# Reviewing an antibody Fv against a bacterial Trm112 family protein

The target is a small bacterial protein of the Trm112 family.

Target sequence: MIDKELLAILACPDTRQPLALAGSDVIERINAAISAGTQKNVGGALVDTALEAGLVREDGARVYPIRDGIPVLLSEEGLPVSS

Its binding site combines an N-terminal helix, nearby loops and a strand, mixing small nonpolar patches with both kinds of charge.

Starting Fv: VH: QVQLQQSGAELVKPGASVKLSCKASGYTDTSYRMYWVKQRPGQGLEWIGEINLVIGKTNFNEKFKSKATLTVDKSSSTAYMQLSSLTSEDSAVYYCTRRLIFDYWGQGTLVTVSA VL: DIQMTQSPASLSVSVGETVTITCRASENAGDAFAWYQQKQGKSPQLLVYATDILEDGVPSRFSGSGSGTQYSLKINSLQSEDFGSYYCQHRYKLPPTFGGGTKLEIK

Computed backbone of the complex, before any changes:
């Protein structure tokens, strides 16, 4: 579980925009694209594993996975939210 | 529904200071930054700076770092911007804004600096 | 700082016409690029974010595009409610600077 003070300092590795815990609607949109076989990450790899949790960038356009409670804050692992 | 309510218009003399407020209401707190923007007639929009509403850390556009001071009162959900050593160049509408998936702007505060 | 040069500064057009507004950045401005509309006497309102994604409630006649140093906002089949001022903004690094604006007037 990520507490509020840690969340308040997390930022996108590319743009330094703040990150927040993604709501279920954002996670469901990403997972629908994963299920449809259309979700790529910024690095160009096809994402085939559904997210249980993630961090959404302030502008809403990118999600970073949380895996085993650990944020994956690598530029290439970001998931564009729509396309 | 998030709303940002800004303080009323200010008429002030050169050399004075003014403190503007921006009160947030109607939100669950999943966004941690508040931004401030200046708009002079005919000059467009200028980003002044930001404040982290949880830890109080600030970042400024270099142009404004000696002009503006940003603070927050968490208990009232109110962010403040103080403008110091006012000149006619500071006459503008000042907005507070924040983004939480969707973009939210205050209604603006007009500051008029006049001798 | 990334400087944003927005053109045209003003434009008079008729309802039904197609309009393109451009911003040129002094260096790479990334893909976190935004466009705002401002009606007279109102706060700015976001139209486009992440270069080409429409904010909820924005009509599909608006579209954004671009990369690197050149970005555009296109308005197809202009409507009377589209008059006002438009501003680009990059959100790539601090400070997230705005373009100088475009005043769109309806003939």
């Amino acid at each position: 579980m990520i507490d509020k003070e840690l969340l308040a300092i997390l930022a996108c590795p590319d743009t330094r925009q703040p990150l927040a815990l993604a709501g279920s609607d954002v996670i469901e949109r990403i997972n629908a694209a994963i299920s449809a076989g259309t979700q790529k990450n910024v690095g160009g790899a096809l994402v085939d594993t559904a997210l249980e949790a993630g961090l959404v960038r302030e502008d809403g356009a990118r999600v970073y996975p949380i895996r085993d409670g650990i944020p994956v804050l690598l530029s290439e692992e970001g998931l564009p939210v729509s396309s | 529904q998030v709303q940002l309510q800004q303080s009323g218009a200010e008429l002030v003399k050169p050399g004075a200071s003014v403190k503007l407020s921006c009160k947030a209401s109607g939100y669950t707190d999943t966004s941690y930054r508040m931004y401030w923007v200046k708009q002079r007639p005919g000059q467009g929009l200028e980003w002044i700076g930001e404040i982290n509403l949880v830890i109080g850390k600030t970042n400024f556009n270099e142009k404004f770092k000696s002009k503006a001071t940003l603070t927050v009162d968490k208990s009232s959900s109110t962010a403040y911007m103080q403008l110091s050593s006012l000149t006619s160049e500071d006459s503008a509408v000042y907005y507070c804004t924040r983004r939480l998936i969707f973009d939210y702007w205050g209604q603006g505060t007009l500051v008029t600096v006049s001798a | 700082d990334i400087q944003m040069t927005q053109s045209p500064a003003s434009l008079s057009v008729s309802v039904g016409e197609t309009v393109t507004i451009t911003c040129r950045a002094s260096e790479n401005a990334g893909d976190a690029f935004a466009w705002y509309q401002q009606k007279q006497g109102k706060s700015p309102q976001l139209l486009v974010y992440a270069t080409d994604i429409l904010e909820d409630g924005v009509p599909s006649r608006f579209s954004g595009s671009g990369s690197g140093t050149q970005y555009s906002l296109k308005i197809n089949s202009l409507q009377s409610e589209d008059f006002g001022s438009y501003y680009c903004q990059h959100r790539y690094k601090l400070p997230p600077t705005f373009g100088g604006g475009t005043k769109l007037e309806i003939k």

Numbering runs sequentially along each chain rather than following an antibody scheme. All structures and binding changes here are computed, and none has been checked by experiment.

At the start, heavy-chain Y32, N52 and V54 gather around target A8 on the helix, while heavy-chain D29 forms a salt bridge with target K4. Heavy-chain Y35 and R99 engage the target's acidic E58–D59 loop, and light-chain D31 pairs with target R62. Each trial is built on and compared with the best design so far, called the parent.

## Trial 1: heavy-chain I101Y

Heavy-chain I101Y is predicted to diminish binding. The isoleucine, in CDR-H3, only grazes target E58. A tyrosine ring may be too bulky here, but the variant cannot be placed reliably enough to tell.

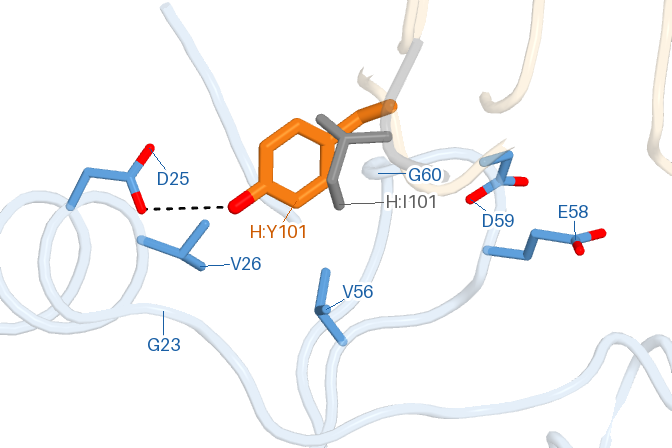
Heavy-chain I101Y near target V56 and E58, with the old side chain gray, the new one orange and target residues blue. The close-ups each come from a single predicted structure, whose polar contacts are dashed; only those that persist from model to model count as bonds in the text.

## Trial 2: heavy-chain R33F

With heavy-chain R33F, the design ranks lower. The CDR-H1 arginine rests against target P18, and the phenylalanine's position is uncertain. A rigid, neutral ring may be a poor substitute for a flexible cation near an acidic loop.

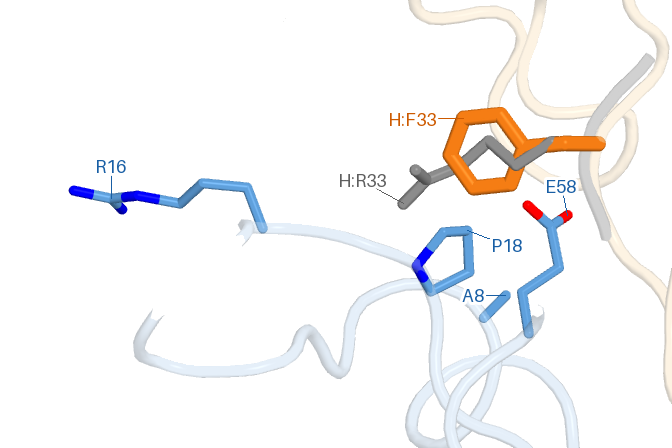
Heavy-chain R33F beside target P18 and E58.

## Trial 3: heavy-chain I55L, L100F and I101Y

Together, heavy-chain I55L, L100F and I101Y are computed to be strongly unfavorable. In the parent, heavy-chain I55 brushes target I9, heavy-chain I101 brushes target E58, and heavy-chain L100 has no lasting contact. Adjacent rings could crowd CDR-H3, though no dependable pose confirms this.

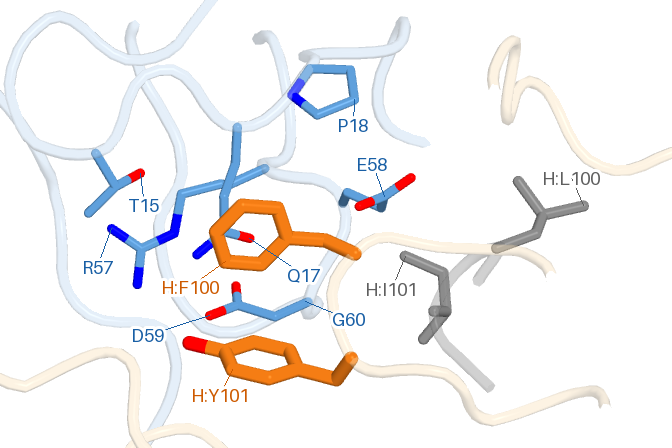
Heavy-chain I101Y and L100F overlaid on the parent's pose near target P18 and E58.

## Trial 4: heavy-chain V54E

The heavy-chain V54E swap is predicted to be deleterious. In CDR-H2, valine makes a nonpolar contact with target A8. The glutamate's placement is unresolved, but its charge plausibly suits an alanine surface poorly.

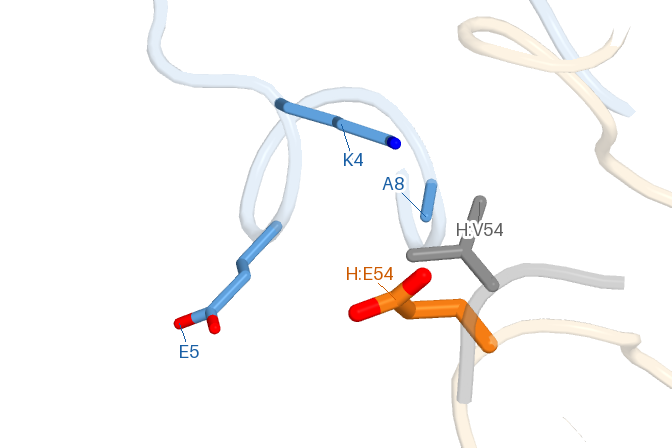
Heavy-chain V54E beside target K4, E5 and A8.

## Trial 5: light-chain T51I, E55A and R91S

Light-chain T51I, E55A and R91S are predicted to boost binding greatly, and this variant becomes the parent. In CDR-L3, the arginine only skims target T15, Q17 and D59, whereas serine hydrogen-bonds to target Q17 through both backbone and side chain. The smaller residue may let the loop settle closer.

Neither swapped CDR-L2 position holds a steady contact before or after. Elsewhere, light-chain I53 gains packing against target V81 and S82, and light-chain D31 against target A61. Target D59 loses its backbone hydrogen bond from heavy-chain R99 and its packing with light-chain Y49. The serine offers the most visible explanation, but the credit belongs to the three swaps jointly.

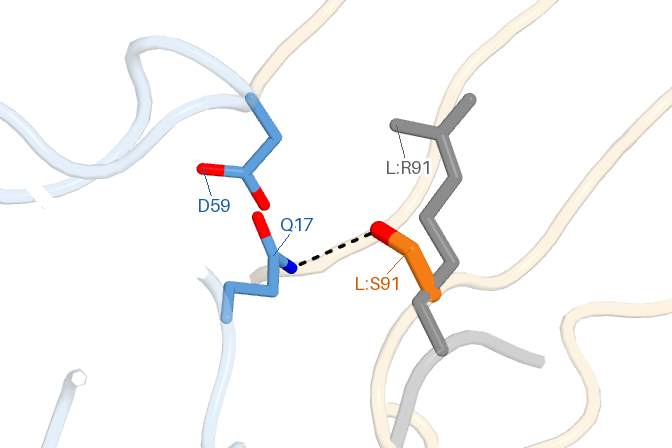
Light-chain R91S with target Q17 and D59.

## Trial 6: heavy-chain S31D and L100F, light-chain P96W

Combining heavy-chain S31D and L100F with light-chain P96W ranks far lower. Of the original residues, only the leucine reaches the target, lightly, at A20, V56 and E58. The variant has no trustworthy pose, so added bulk and added acid are only possible causes.

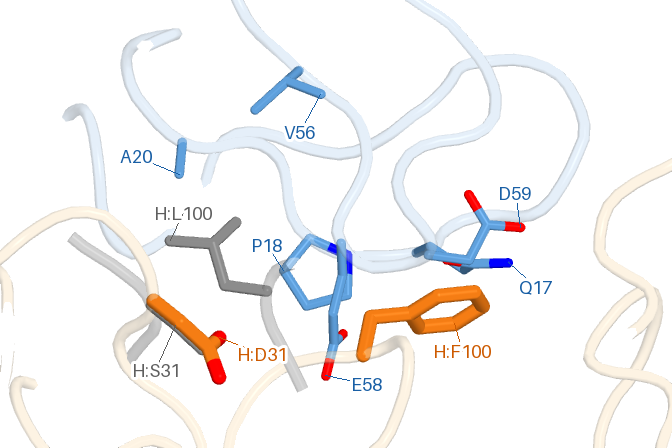
Heavy-chain L100F and S31D superimposed on the parent's pose near target A20, V56 and E58.

## Trial 7: heavy-chain S31R, light-chain D31Y and A50S

Heavy-chain S31R with light-chain D31Y and A50S is predicted to be severely damaging. The parent's CDR-L1 aspartate forms salt bridges with target R57 and R62, and joins light-chain A50 against target A61. Heavy-chain S31 has no steady partner. The new contacts are uncertain, but tyrosine cannot replace the charge pairing, a likely cost.

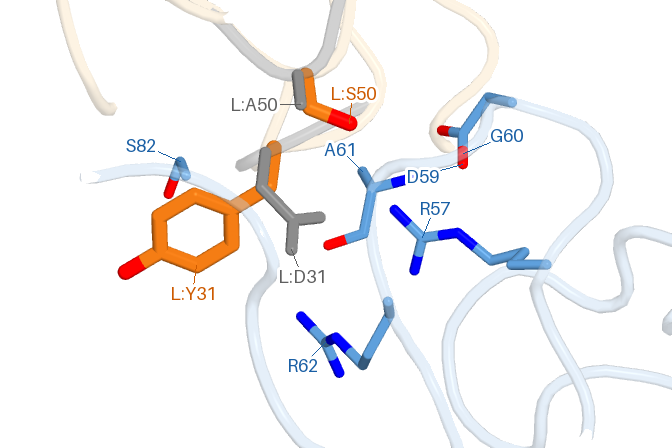
Light-chain D31Y and A50S laid over the parent's pose beside target R57, A61 and R62.

## Trial 8: heavy-chain Y32H and Y35R, light-chain D31F

Heavy-chain Y32H and Y35R plus light-chain D31F are predicted to diminish binding sharply. In the parent, heavy-chain Y32 lies against target K4, L7 and A8, and heavy-chain Y35 hydrogen-bonds to target E58. Changing both while removing the acid facing target R57 and R62 probably disturbs several anchors at once, although no clear pose emerges.

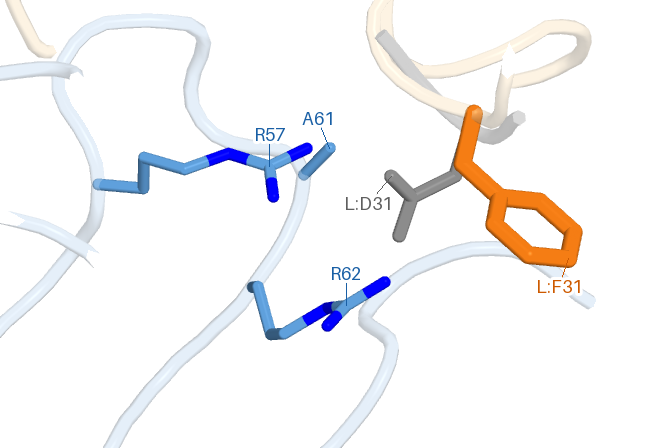
Light-chain D31F overlaid on the parent's pose with target R57, A61 and R62.

## Trial 9: heavy-chain R99E, light-chain A32Q and Y49N

The set of heavy-chain R99E with light-chain A32Q and Y49N is computed to be highly unfavorable. The arginine lies along target E58 and D59, the tyrosine covers target G60, and the alanine grazes target Q17, R57 and D59. The variant's geometry is unresolved, but the acidic loop could well repel a glutamate.

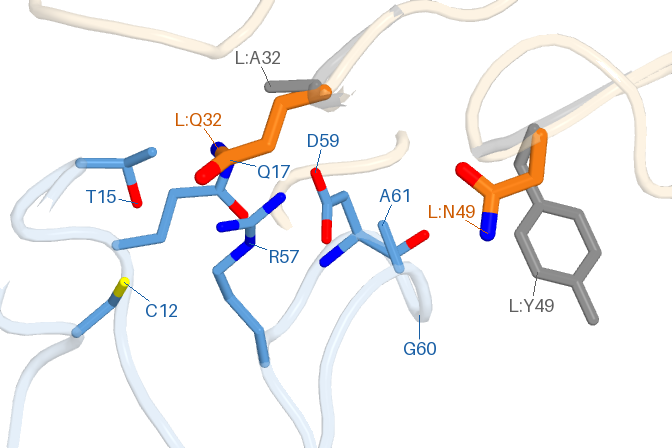
Light-chain A32Q and Y49N placed on the parent's pose near target Q17, D59 and G60.

## Trial 10: heavy-chain R99G and I101F, light-chain I53L

With heavy-chain R99G and I101F and light-chain I53L, the design ranks much lower. Glycine gives up the arginine's packing against target E58 and D59. Phenylalanine keeps the main-chain hydrogen bond with target E58 but shifts its packing from target V56 to G60. The new leucine still meets target V81 and S82, and heavy-chain L100 gains packing with target E58. Lost arginine contacts and a looser CDR-H3 may outweigh that gain.

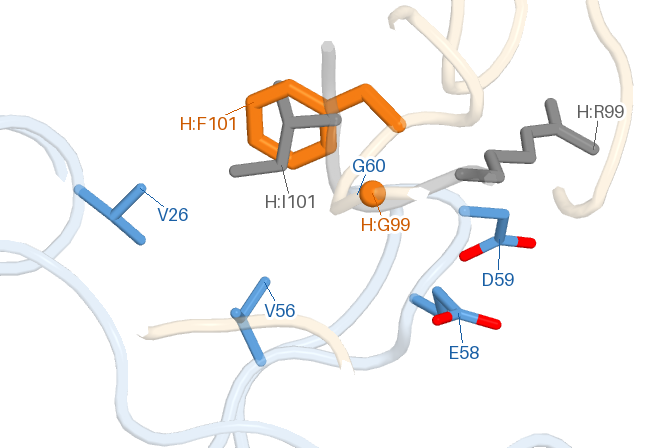
Heavy-chain I101F and R99G around target V56, E58, D59 and G60.

## Trial 11: heavy-chain S31I, light-chain D52Y and I53W

Heavy-chain S31I with light-chain D52Y and I53W is predicted to be strongly deleterious. Tryptophan adds target R29 to the existing contacts with target V81 and S82, while the other new side chains find no stable partner. Meanwhile, heavy-chain R99 releases target D59, and heavy-chain I101 loses both its packing with target V56 and its main-chain bond to target E58. Bulk in CDR-L2 may pull CDR-H3 out of place.

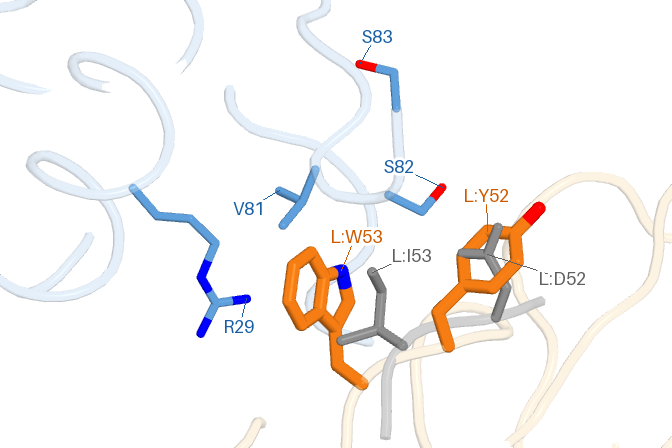
Light-chain I53W and D52Y beside target R29, V81, S82 and S83.

## Trial 12: heavy-chain R33M and L100V, light-chain Y49D

The variant carrying heavy-chain R33M and L100V with light-chain Y49D ranks far below the parent. It replaces the side chains covering target P18 and G60 and shortens a leucine near target A20. Its binding mode is uncertain, though exchanging a ring for an acid beside the acidic loop is a plausible liability.

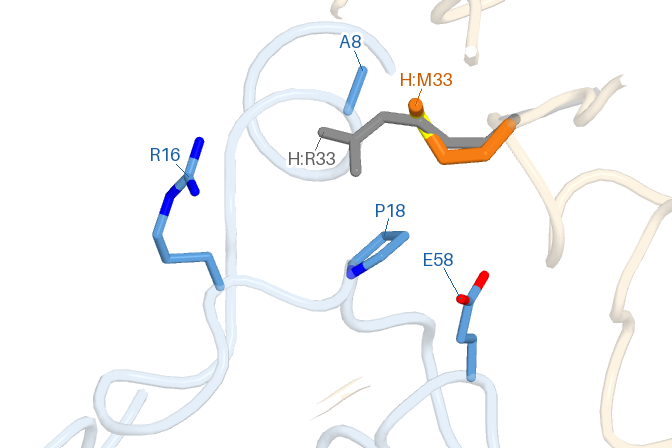
Heavy-chain R33M near target R16, P18 and E58.

## Trial 13: heavy-chain F102N

Heavy-chain F102N is predicted to be beneficial and is carried forward in the new parent. The CDR-H3 phenylalanine only brushes target D25, and asparagine has no persistent target contact. Heavy-chain R99 regains its hydrogen bond to the backbone of target D59, while heavy-chain Y32 loses packing with target K4. The effect therefore seems indirect, perhaps through the shape of CDR-H3.

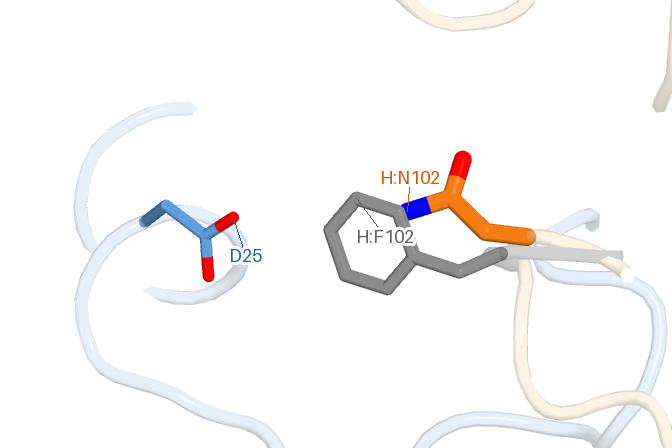
Heavy-chain F102N with target D25.

## Trial 14: heavy-chain S31D, light-chain D52S and P96W

Heavy-chain S31D alongside light-chain D52S and P96W is computed to be unfavorable. The new aspartate sits near the like charge of target E58, and the serine drops a hydrogen bond to target S83. Heavy-chain R99 and I101 lose their bonds to the acidic loop's backbone, and the latter also leaves target V56.

These costs apparently outweigh the gains: the tryptophan meets target Q17, light-chain S91 hydrogen-bonds to target D59, and heavy-chain Y32 returns to target K4.

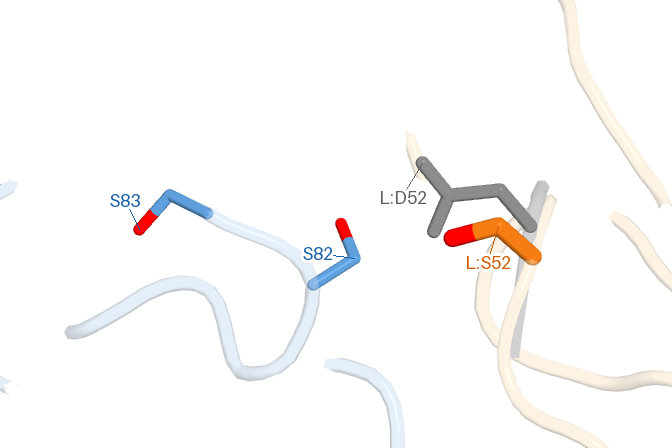
Light-chain D52S beside target S82 and S83.

## Trial 15: heavy-chain Y32H and L100F, light-chain I53V

Heavy-chain Y32H and L100F with light-chain I53V are predicted to be neutral, so the parent stays. Histidine retains target A8 but not L7, and phenylalanine keeps target A20 while trading target E58 for V56. Valine leaves target R29 and skims target V81 and S82. A new hydrogen bond from heavy-chain S31 to target E58 may offset the lost packing.

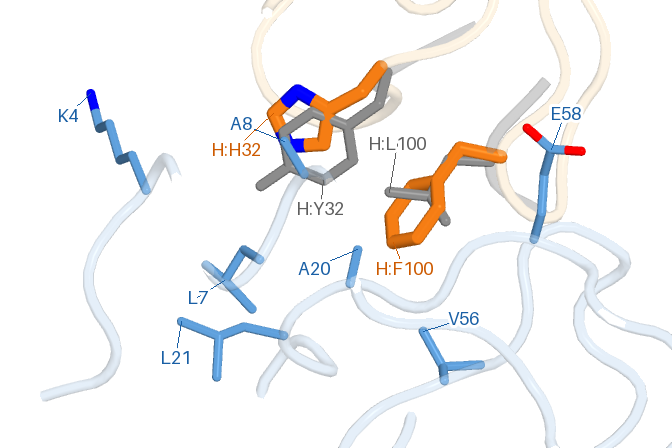
Heavy-chain L100F and Y32H with target L7, A8, A20 and V56.

## Trial 16: heavy-chain Y32L and N52M, light-chain A50H

Heavy-chain Y32L and N52M plus light-chain A50H are predicted to be very damaging. In the parent, the tyrosine covers target L7 and A8, the asparagine hydrogen-bonds to the backbone of target A8, and the alanine touches target A61. Methionine cannot donate that bond and histidine may not fit, but without a reliable pose these remain inferences.

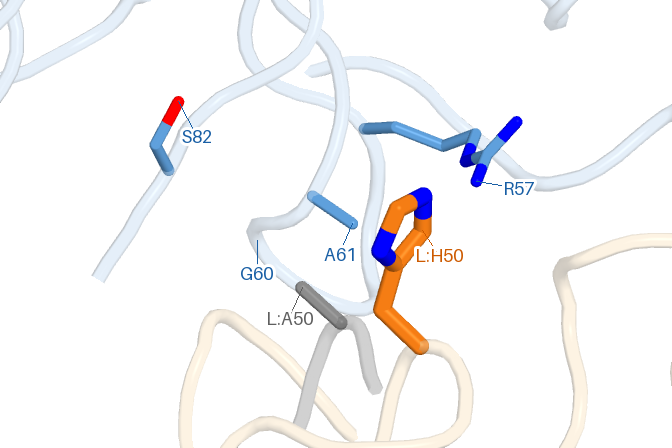
Light-chain A50H near target G60 and A61.

## Trial 17: heavy-chain L100I, light-chain Y49L and I53V

Heavy-chain L100I with light-chain Y49L and I53V is predicted to diminish binding greatly. Isoleucine loses the leucine's packing with target A20 and E58, barely reaching the latter. Light-chain L49 still meets target G60, the valine moves from target R29 to S82 and S83, and light-chain D52 loses its bond to target S83. Since light-chain I53V is tolerated in trial 15, suspicion leans toward the other swaps, though neither is isolated.

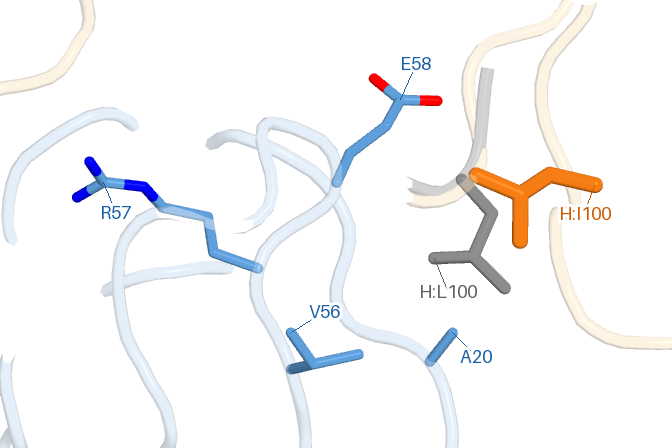
Heavy-chain L100I beside target A20, V56 and E58.

## Trial 18: light-chain Y49H, D52G and Y92P

Light-chain Y49H, D52G and Y92P together rank far lower. The original residues respectively cover target G60, hydrogen-bond to target S83, and graze target D14 and T15. The variant cannot be positioned with confidence, but glycine and proline could reshape CDR-L2 and CDR-L3 as well as remove contacts.

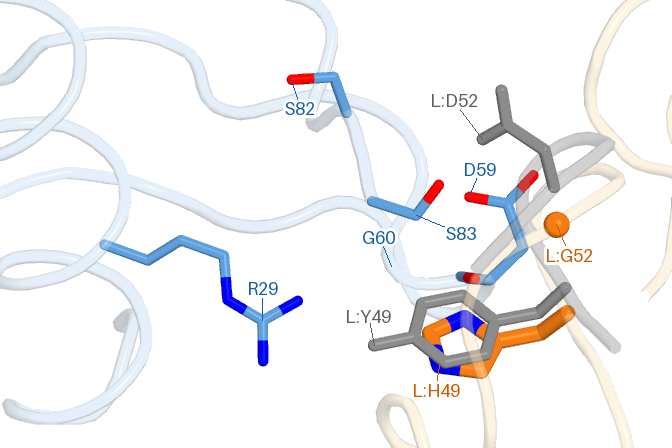
Light-chain Y49H and D52G near target G60, S82 and S83.

## The design with heavy-chain F102N and light-chain T51I, E55A and R91S

The best design comes from trial 13. It ranks far higher than the start, and its interface is predicted with confidence.

Final Fv: VH: QVQLQQSGAELVKPGASVKLSCKASGYTDTSYRMYWVKQRPGQGLEWIGEINLVIGKTNFNEKFKSKATLTVDKSSSTAYMQLSSLTSEDSAVYYCTRRLINDYWGQGTLVTVSA VL: DIQMTQSPASLSVSVGETVTITCRASENAGDAFAWYQQKQGKSPQLLVYAIDILADGVPSRFSGSGSGTQYSLKINSLQSEDFGSYYCQHSYKLPPTFGGGTKLEIK

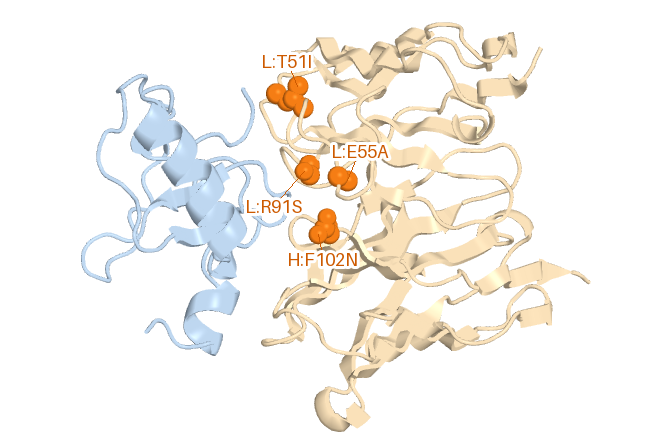
The whole final complex, with the target pale blue, the binder pale orange and side chains that differ from the start as orange spheres.

## What this target wants from a binder

The predictions favor a close hold on the target's E58–A61 loop. Heavy-chain Y35 hydrogen-bonds to target E58, heavy-chain R99 and I101 bond to the loop's backbone, and heavy-chain L100 and I101 supply nonpolar packing at target A20 and V56. Aromatic light-chain Y49 and small light-chain A50 cover target G60 and A61, while acidic light-chain D31 pairs with target R57 and R62.

On the target helix, the favored design uses an aromatic ring at heavy-chain 32, a hydrogen-bond donor at heavy-chain 52 and aliphatic residues at heavy-chain 54 and 55. It keeps heavy-chain R33 against target P18 and offers target Q17 a small polar partner at light-chain 91. Asparagine is preferred to phenylalanine at heavy-chain 102, despite making no steady contact.

Single swaps argue against phenylalanine at heavy-chain 33, glutamate at heavy-chain 54 and tyrosine at heavy-chain 101. With less certainty, because the swaps come in groups, the predictions also disfavor new acids near target E58 and D59, removal of light-chain D31, and bulky additions that gain outer contacts while CDR-H3 loses its backbone hydrogen bonds.